# Tuning a minibinder against a DUF3224 protein

The starting design is an 83-residue minibinder that lays its first strand alongside a strand of its target, a DUF3224 domain-containing protein from a Planctomycetota bacterium. The loop after its first helix rests on a largely hydrophobic patch, and its third helix meets a target loop. All structures and binding outcomes here are computed, not measured.

Target sequence: MPTANATFKIASWKEEPYTTEPQKMVQAHVARTFEGDLEGTSHTEYLMAYTPAGASFVGLERFTGKLKGKEGTFVFQREGDVGADGVVHERFHIIAGSGTGKLEGISGKGTWDSGHADSYPIAFEFTL

Starting design: MDEELEKLVNDITRQYVQVLSISKEEFRERVAEAFEKYMKSKGISPKPLRELLRYMSSYYDGETKKLIFYYGDEVQFEVDLKQ

Predicted starting complex, target first:
Amino acid sequence: MPTANATFKIASWKEEPYTTEPQKMVQAHVARTFEGDLEGTSHTEYLMAYTPAGASFVGLERFTGKLKGKEGTFVFQREGDVGADGVVHERFHIIAGSGTGKLEGISGKGTWDSGHADSYPIAFEFTL
Amino acid sequence: MDEELEKLVNDITRQYVQVLSISKEEFRERVAEAFEKYMKSKGISPKPLRELLRYMSSYYDGETKKLIFYYGDEVQFEVDLKQ
């Protein structure tokens, strides 16, 4: 199964609370830029819940650009949490049927765990 | 550091782990400094600050590497994450 390896940086991250009691919940709007096997940008809409132990989130993200030189778009679903140690534990999959252009028919999945970084490595398995 | 302020700094550090462009230790230090300046300017202590933060929006700009906290369109304070 082919694997893609890329890095991303956070271009912007906006959080807006929509519930403040008993614990804070936010909508987040996130833009990322990608280099490597992915070349392009993405936008994510998250819903995030903060708890005394950490946070939990779900999100939908549209990537626009090239995957290994093939131009198109796709949507992937992210979900995960941030534990008390401050480490993100995330899983994601490409939503089947979301691919466009040369990426029509793409599917795939991956995980992403992160501490601190200036840019973030990410890898996923895909079929096209 | 005041115990309640330390707890608040730790909570904020955990919330913004995905936007850190500097070390966690340096982020904590800068957040603590920003909180101390903000508290002094408002004449408040850490418990009232925690309550105000529940209602603030935030915005991180990856180009300037600034994290701002705001109400509506009014900026309250910033944390510089540039290294």

Each step makes three replacements in the running best, initially the starting design. Replaced residues always belong to the binder.

## Step 1

Q: Arg14 rests against target Ala84, Leu53 makes a backbone hydrogen bond to target Lys24, and Arg54 bonds to target Thr20, Glu21 and Pro22. Should we expect Arg14 to Gln, Leu53 to Asn and Arg54 to Ala to boost binding?

A: No, expect a decline. Gln14 shifts to target Gly54, Asn53 loses the backbone bond, and Ala54 merely touches target Thr20. Losing arginine's salt bridge to target Glu21 probably contributes.

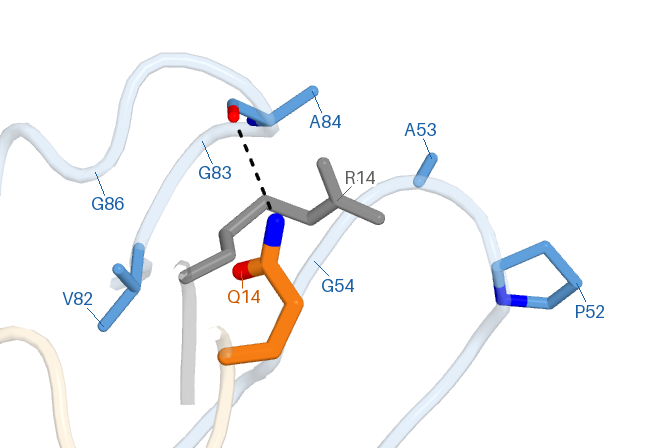
Arg14 to Gln near target Gly54 and Ala84, with the old side chain gray, the new one orange and target residues blue. Dashes in these pictures mark polar contacts in a single prediction; only those that persist from model to model count as bonds in the text.

## Step 2

Q: In the first strand, Tyr60 lies against target Ile10 and Trp13, while Asp61 grazes target Ala11. How do Arg14 to Pro, Tyr60 to Leu and Asp61 to Tyr affect affinity?

A: Predicted affinity falls sharply, and no reliable pose emerges. Proline may disrupt the first helix, but there are no dependable contacts to interpret.

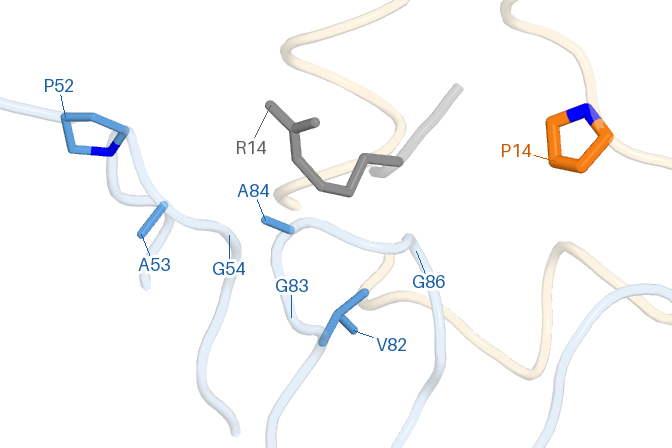
Arg14 to Pro, overlaid on the earlier pose, near target Val82 and Ala84.

## Step 3

Q: Loop residues Ser21 and Ser23 brush target His116, and Tyr59 covers target Ser12 and Lys14. Are Ser21 to Tyr, Ser23 to Asn and Tyr59 to Gln an upgrade?

A: No, they are a large predicted downgrade. Tyr21 reaches target Phe8, Lys9 and Ile10, but the binder loses hydrogen bonds to target His116 and Asp85, and Gln59 covers only Lys14. The bulky new ring may pull the loop out of place.

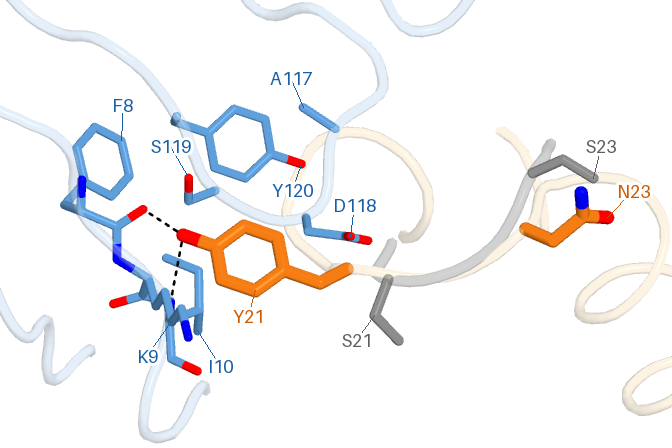
Ser21 to Tyr and Ser23 to Asn, with target Phe8, Lys9 and Asp118.

## Step 4

Q: Ser57 skims target Glu15 through Pro17, and Ser58 pairs backbones with that Glu15. Do Leu53 to Val, Ser57 to Gln and Ser58 to Tyr make a stronger binder?

A: No, it is predicted to be much weaker. Tyr58 adds contact with target Glu15, but binder positions 53 and 56 both release target Lys24. Valine, a poor helix former, may unsettle the third helix.

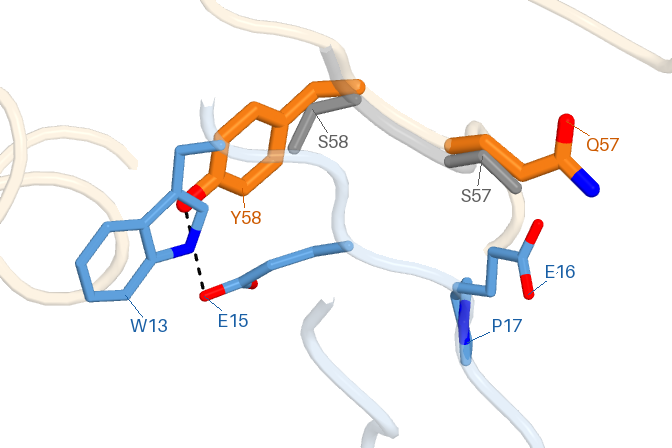
Ser58 to Tyr and Ser57 to Gln beside target Glu15, Glu16 and Pro17.

## Step 5

Q: The binder's own Lys24, in the second helix, bonds to the backbone of target Asp85. Should Lys24 to Gln, Leu53 to Thr and Tyr60 to Arg boost binding?

A: No, expect a steep decline. The bonds to target Asp85 and Lys24 disappear. Arg60 keeps the strand pairing and bonds to the backbone of target Ile10, which probably cannot make up for the lost aromatic packing.

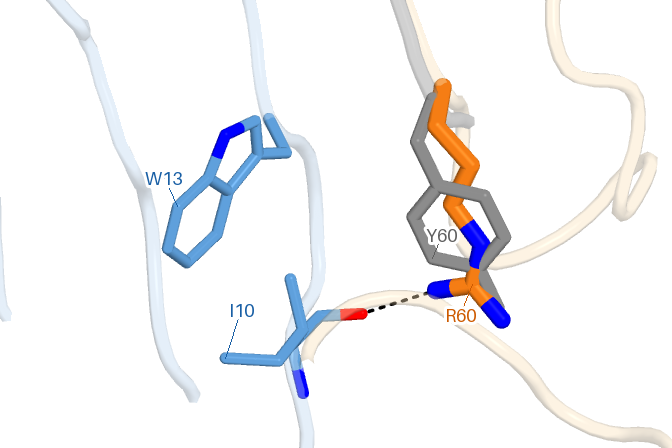
Tyr60 to Arg beside target Ile10 and Trp13.

## Step 6

Q: Arg14 meets target Ala84, while Ser57 and Asp61 only skim the target strand. What do Arg14 to Phe, Ser57 to Glu and Asp61 to Glu do to affinity?

A: Computed affinity drops greatly. Phe14 nestles against target Tyr50 and Val82, but Glu57 sits near target Glu16, and backbone bonds to target His116 and Lys24 go. Repulsion between the glutamates is one plausible cause.

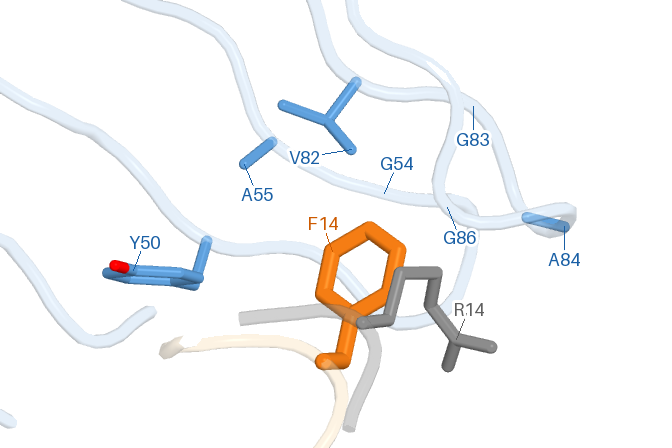
Arg14 to Phe among target Tyr50, Gly54 and Val82.

## Step 7

Q: Ser21 lightly touches target His116 through Asp118, and Tyr70, in the second strand, grazes target Lys14. Are Arg14 to Pro, Ser21 to Lys and Tyr70 to Phe an upgrade?

A: No, a major downgrade is predicted. Phe70 settles onto target Lys14, but Lys21 brings its positive charge near target Lys9, and binder Tyr60 loses its packing against target Trp13. Repulsion and a proline-strained helix could both matter.

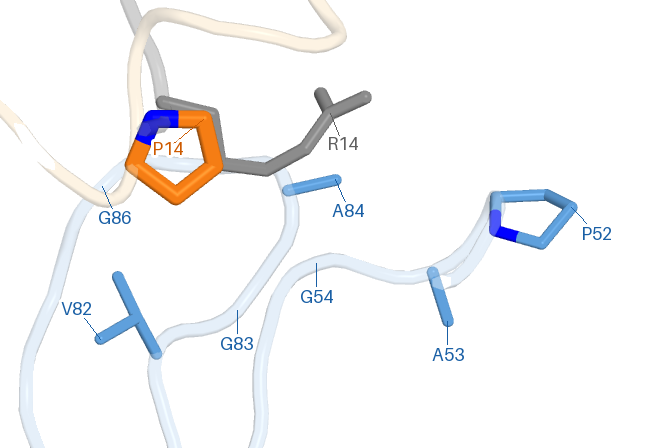
Arg14 to Pro near target Val82, Gly83 and Ala84.

## Step 8

Q: In the loop, Val17 rests on target Val82 and Gly86, and Ile22 makes a backbone bond to target His116. Do Val17 to Ala, Ile22 to Leu and Lys24 to Arg make a stronger binder?

A: Yes, it is predicted to be stronger and becomes the running best. Ala17 still meets target Val82, though Leu22 loses the backbone bond. Arg24 keeps the bond to target Asp85 and also leans on His116, while binder Gln18 gains target Phe57. A smaller residue at 17 may let the loop seat better, but no replacement is tested alone.

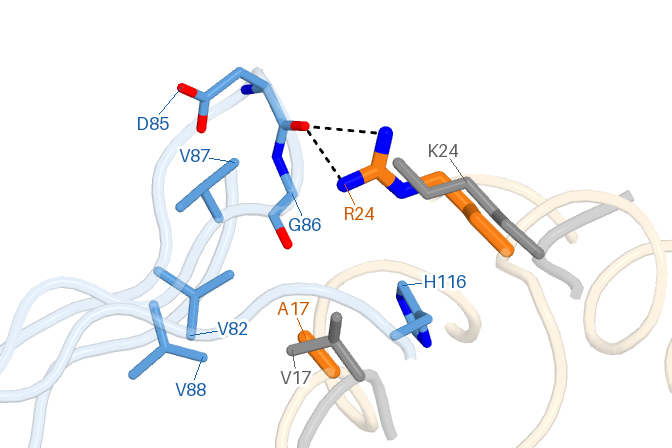
Val17 to Ala and Lys24 to Arg, with target Val82, Asp85 and His116.

## Step 9

Q: Tyr55, in the third helix, lies on target Thr20 and hydrogen-bonds to Glu21, while terminal Gln83 grazes target Asp118. Should we expect a boost from Tyr55 to Leu, Asp61 to Asn and Gln83 to Leu?

A: No, expect binding to decline. Leu55 keeps the packing but has no hydroxyl to offer target Glu21, and binder Arg54 releases target Pro22. A looser hold on this target loop may be responsible.

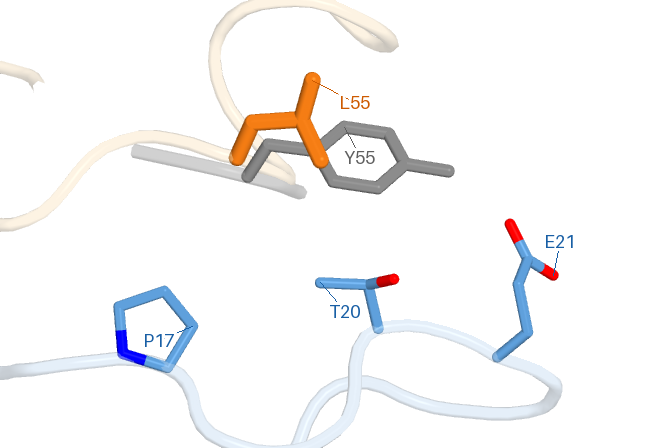
Tyr55 to Leu beside target Thr20 and Glu21.

## Step 10

Q: Tyr16, in the first helix, presses on target Glu15, Leu22 brushes target His116, and Gly62 pairs backbones with target Ala11. How do Tyr16 to Arg, Leu22 to Val and Gly62 to Ala affect affinity?

A: No discernible effect is predicted, so the running best stays. Arg16 forms a salt bridge with target Glu15 and Ala62 keeps its pairing, but binder Ala17 and Gln18 lose hydrophobic contacts. Gains and losses may cancel.

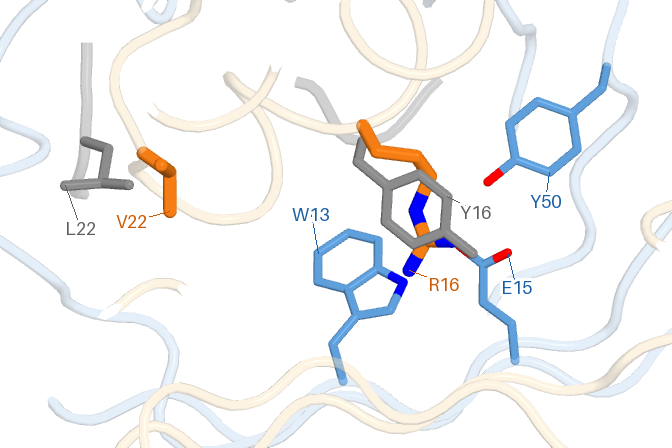
Tyr16 to Arg and Leu22 to Val, with target Trp13, Glu15 and Tyr50.

## Step 11

Q: Asp11, in the first helix, grazes target Pro52, Leu53 bonds to target Lys24, and Tyr60 covers target Ile10. Are Asp11 to Glu, Leu53 to Asp and Tyr60 to Leu an upgrade?

A: No, the modelled downgrade is large. Asp53 trades its backbone bond for a salt bridge with target Lys24, and Leu60 keeps the strand pairing but loses Ile10. Hydrophobicity alone may not substitute for the ring's reach.

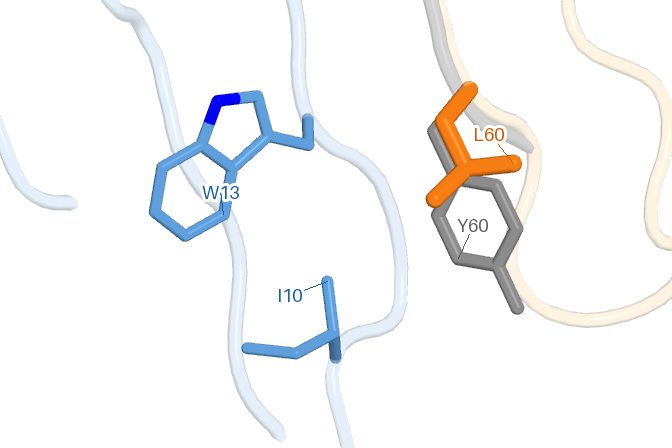
Tyr60 to Leu beside target Ile10 and Trp13.

## Step 12

Q: Tyr16 meets target Glu15, loop residue Val19 rests on target Trp13, and Ser21 skims target Ala117 and Asp118. Do Tyr16 to Lys, Val19 to Leu and Ser21 to Thr make a stronger binder?

A: Yes, predicted binding is stronger, and this becomes the running best. Lys16 forms a salt bridge with target Glu15, Leu19 stays on Trp13, Thr21 makes only light contact, and binder Ser23 settles against target His116. A similar bridge came with no net gain in step 10, so leucine's longer reach over the tryptophan may also matter.

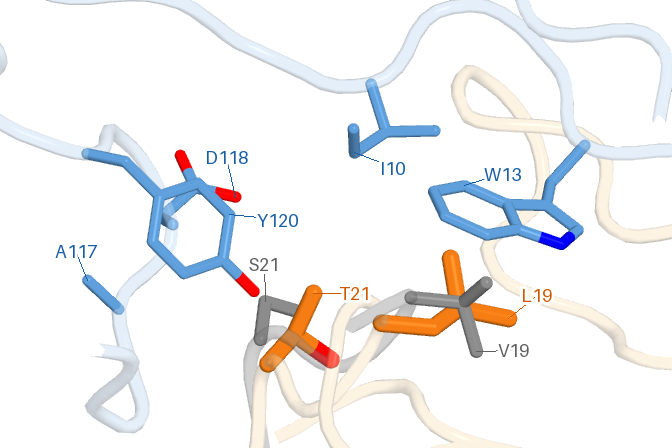
Val19 to Leu and Ser21 to Thr, with target Trp13, Ala117 and Tyr120.

## Step 13

Q: Leu19 lies on target Trp13, Leu22 brushes target His116, and Leu53 bonds to target Lys24. Should Leu19 to Val, Leu22 to Phe and Leu53 to Ala boost binding?

A: No, expect a large decline. Val19 still meets Trp13 and Phe22 adds little, while Ala53 loses its bond and the binder loop slips off target Val82 and Phe57. Smaller side chains at 19 and 53 may loosen both regions.

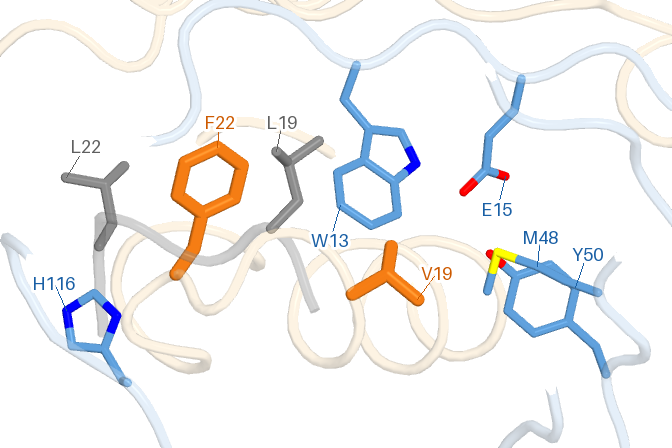
Leu19 to Val and Leu22 to Phe near target Trp13 and His116, with the old binder overlaid on the new pose.

## Step 14

Q: Arg14 now only skims the surface around target Gly54 and Ala84, and loop residue Met56 makes a backbone bond to target Lys24. What do Arg14 to Glu, Leu22 to Val and Met56 to Ile do to affinity?

A: Computed affinity is about the same, and the running best stands. Glu14 and Val22 hardly engage the target, and Ile56 keeps the backbone bond. Tolerance of a charge reversal suggests that position 14 contributes little here.

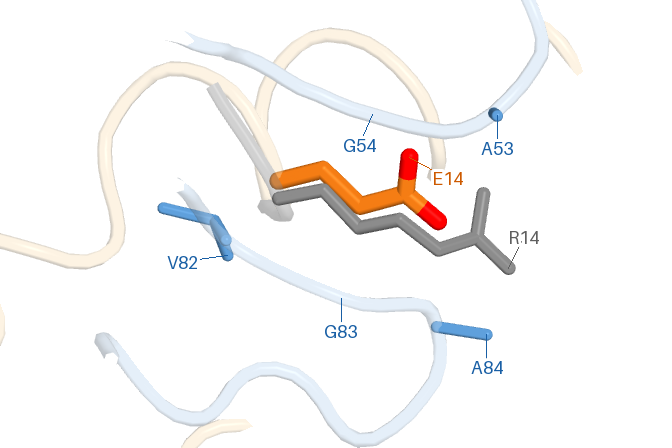
Arg14 to Glu near target Gly54 and Val82.

## Step 15

Q: Loop residue Gln18 tucks against target Trp13, Phe57 and Val88 and hydrogen-bonds to target Tyr46. Are Gln18 to Ala, Ser57 to Thr and Tyr59 to Gln an upgrade?

A: No, they are a severe predicted downgrade. Of those partners Ala18 keeps only Trp13, though it gains a backbone bond to target Tyr120. Thr57 and Gln59 meet target Lys14, but packing against Ser12 is lost. The vacated pocket and missing ring probably both cost binding.

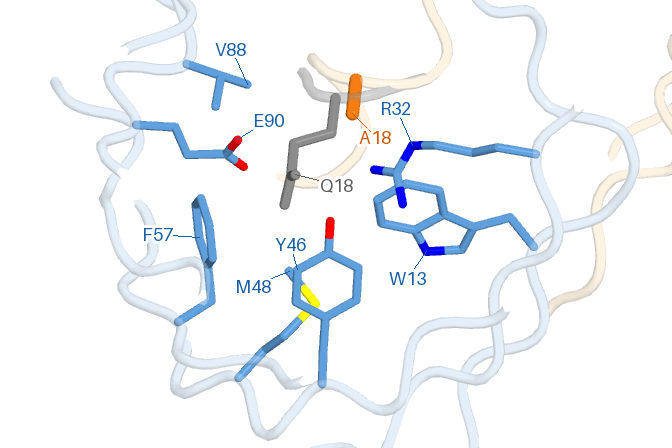
Gln18 to Ala among target Trp13, Tyr46, Phe57 and Val88.

## Step 16

Q: Gln15, in the first helix, lies against target Tyr50, Gln18 occupies its pocket, and Ser23 meets target His116. Do Gln15 to Asp, Gln18 to Phe and Ser23 to Ala make a stronger binder?

A: No, it is modelled as far weaker. The pose shifts, with Asp15 pairing with target Lys24. Phe18 touches target Trp13, but binder Leu19 leaves it and binder Lys16 loses its salt bridge. The pocket may suit a slim, polar-tipped side chain better than a rigid ring.

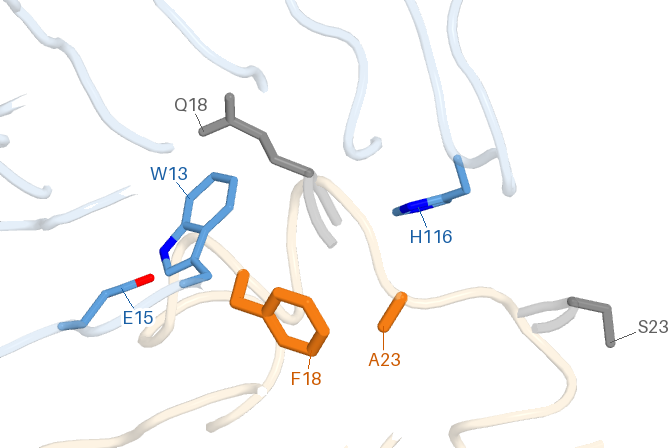
Gln18 to Phe and Ser23 to Ala near target Trp13, Glu15 and His116, with the old binder overlaid on the new pose.

## Step 17

Q: Arg24 now only grazes target Asp85, while Tyr60 and Gly62 pair with the target strand. Should we expect Arg24 to Met, Tyr60 to Val and Gly62 to His to boost binding?

A: No, expect a sharp decline. The pairing survives and His62 reaches target Ile10, but Val60 no longer covers that residue, and the binder loop loses target Val82 and Phe57. The missing tyrosine is again a suspect.

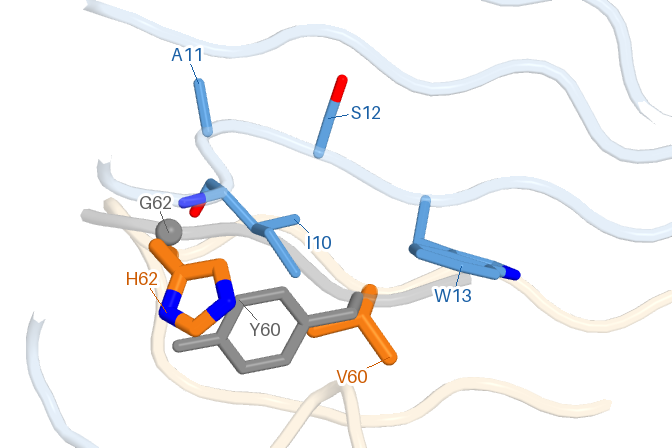
Tyr60 to Val and Gly62 to His along target Ile10 through Trp13.

## Step 18

Q: Tyr55 rests on target Thr20, while Ser58 and Gly62 pair backbones with target Glu15 and Ala11. How do Tyr55 to Ile, Ser58 to Lys and Gly62 to Tyr affect affinity?

A: Predicted affinity plunges, and the pose shifts. Ile55 still meets Thr20, but Lys58 approaches target Lys24 and Tyr62 loses its backbone pairing. Charge repulsion and bulk at the strand's end may both displace the binder.

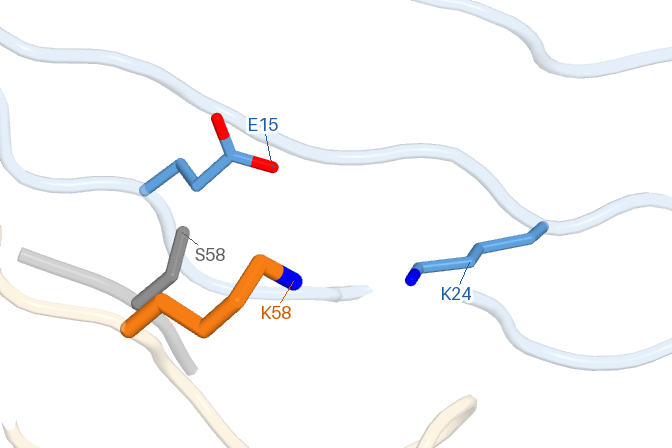
Ser58 to Lys near target Glu15 and Lys24.

## What this target wants

The best design overall comes from step 12 and is predicted to bind far better than the start, with a confidently modelled interface. It carries Ala17, Leu22 and Arg24 from step 8, plus Lys16, Leu19 and Thr21.

Final design: MDEELEKLVNDITRQKAQLLTLSREEFRERVAEAFEKYMKSKGISPKPLRELLRYMSSYYDGETKKLIFYYGDEVQFEVDLKQ

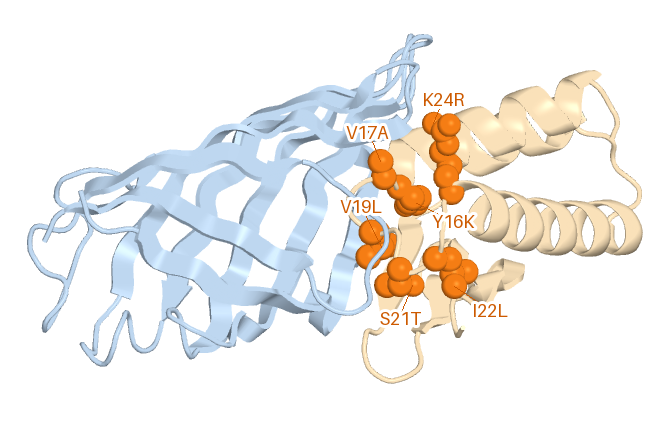
The final complex, with the target pale blue, the binder pale orange and side chains that differ from the start as orange spheres.

Because replacements come in groups, lessons about single positions remain inferences. Around the binder's first loop, the predictions favor modest changes: a positive residue at 16 facing target Glu15, a small one at 17 against target Val82, and leucine at 19 on target Trp13. They also favor keeping Gln18, which fits among hydrophobic groups while bonding to target Tyr46.

Along the strand, they favor backbone pairing through binder positions 58, 60 and 62, with tyrosines at 59 and 60 covering the target and small residues at 58 and 62. In the third helix, they favor keeping Leu53, whose backbone holds target Lys24, and Arg54 and Tyr55 against the target loop around Glu21. Binder positions 14, 22 and 56 tolerate some variation.

The predictions argue against proline in the first helix, bulky residues at 21, and new like charges near target Lys9, Glu16 or Lys24. Above all, they favor preserving the loop's fit and the existing backbone bonds over adding contacts with larger side chains.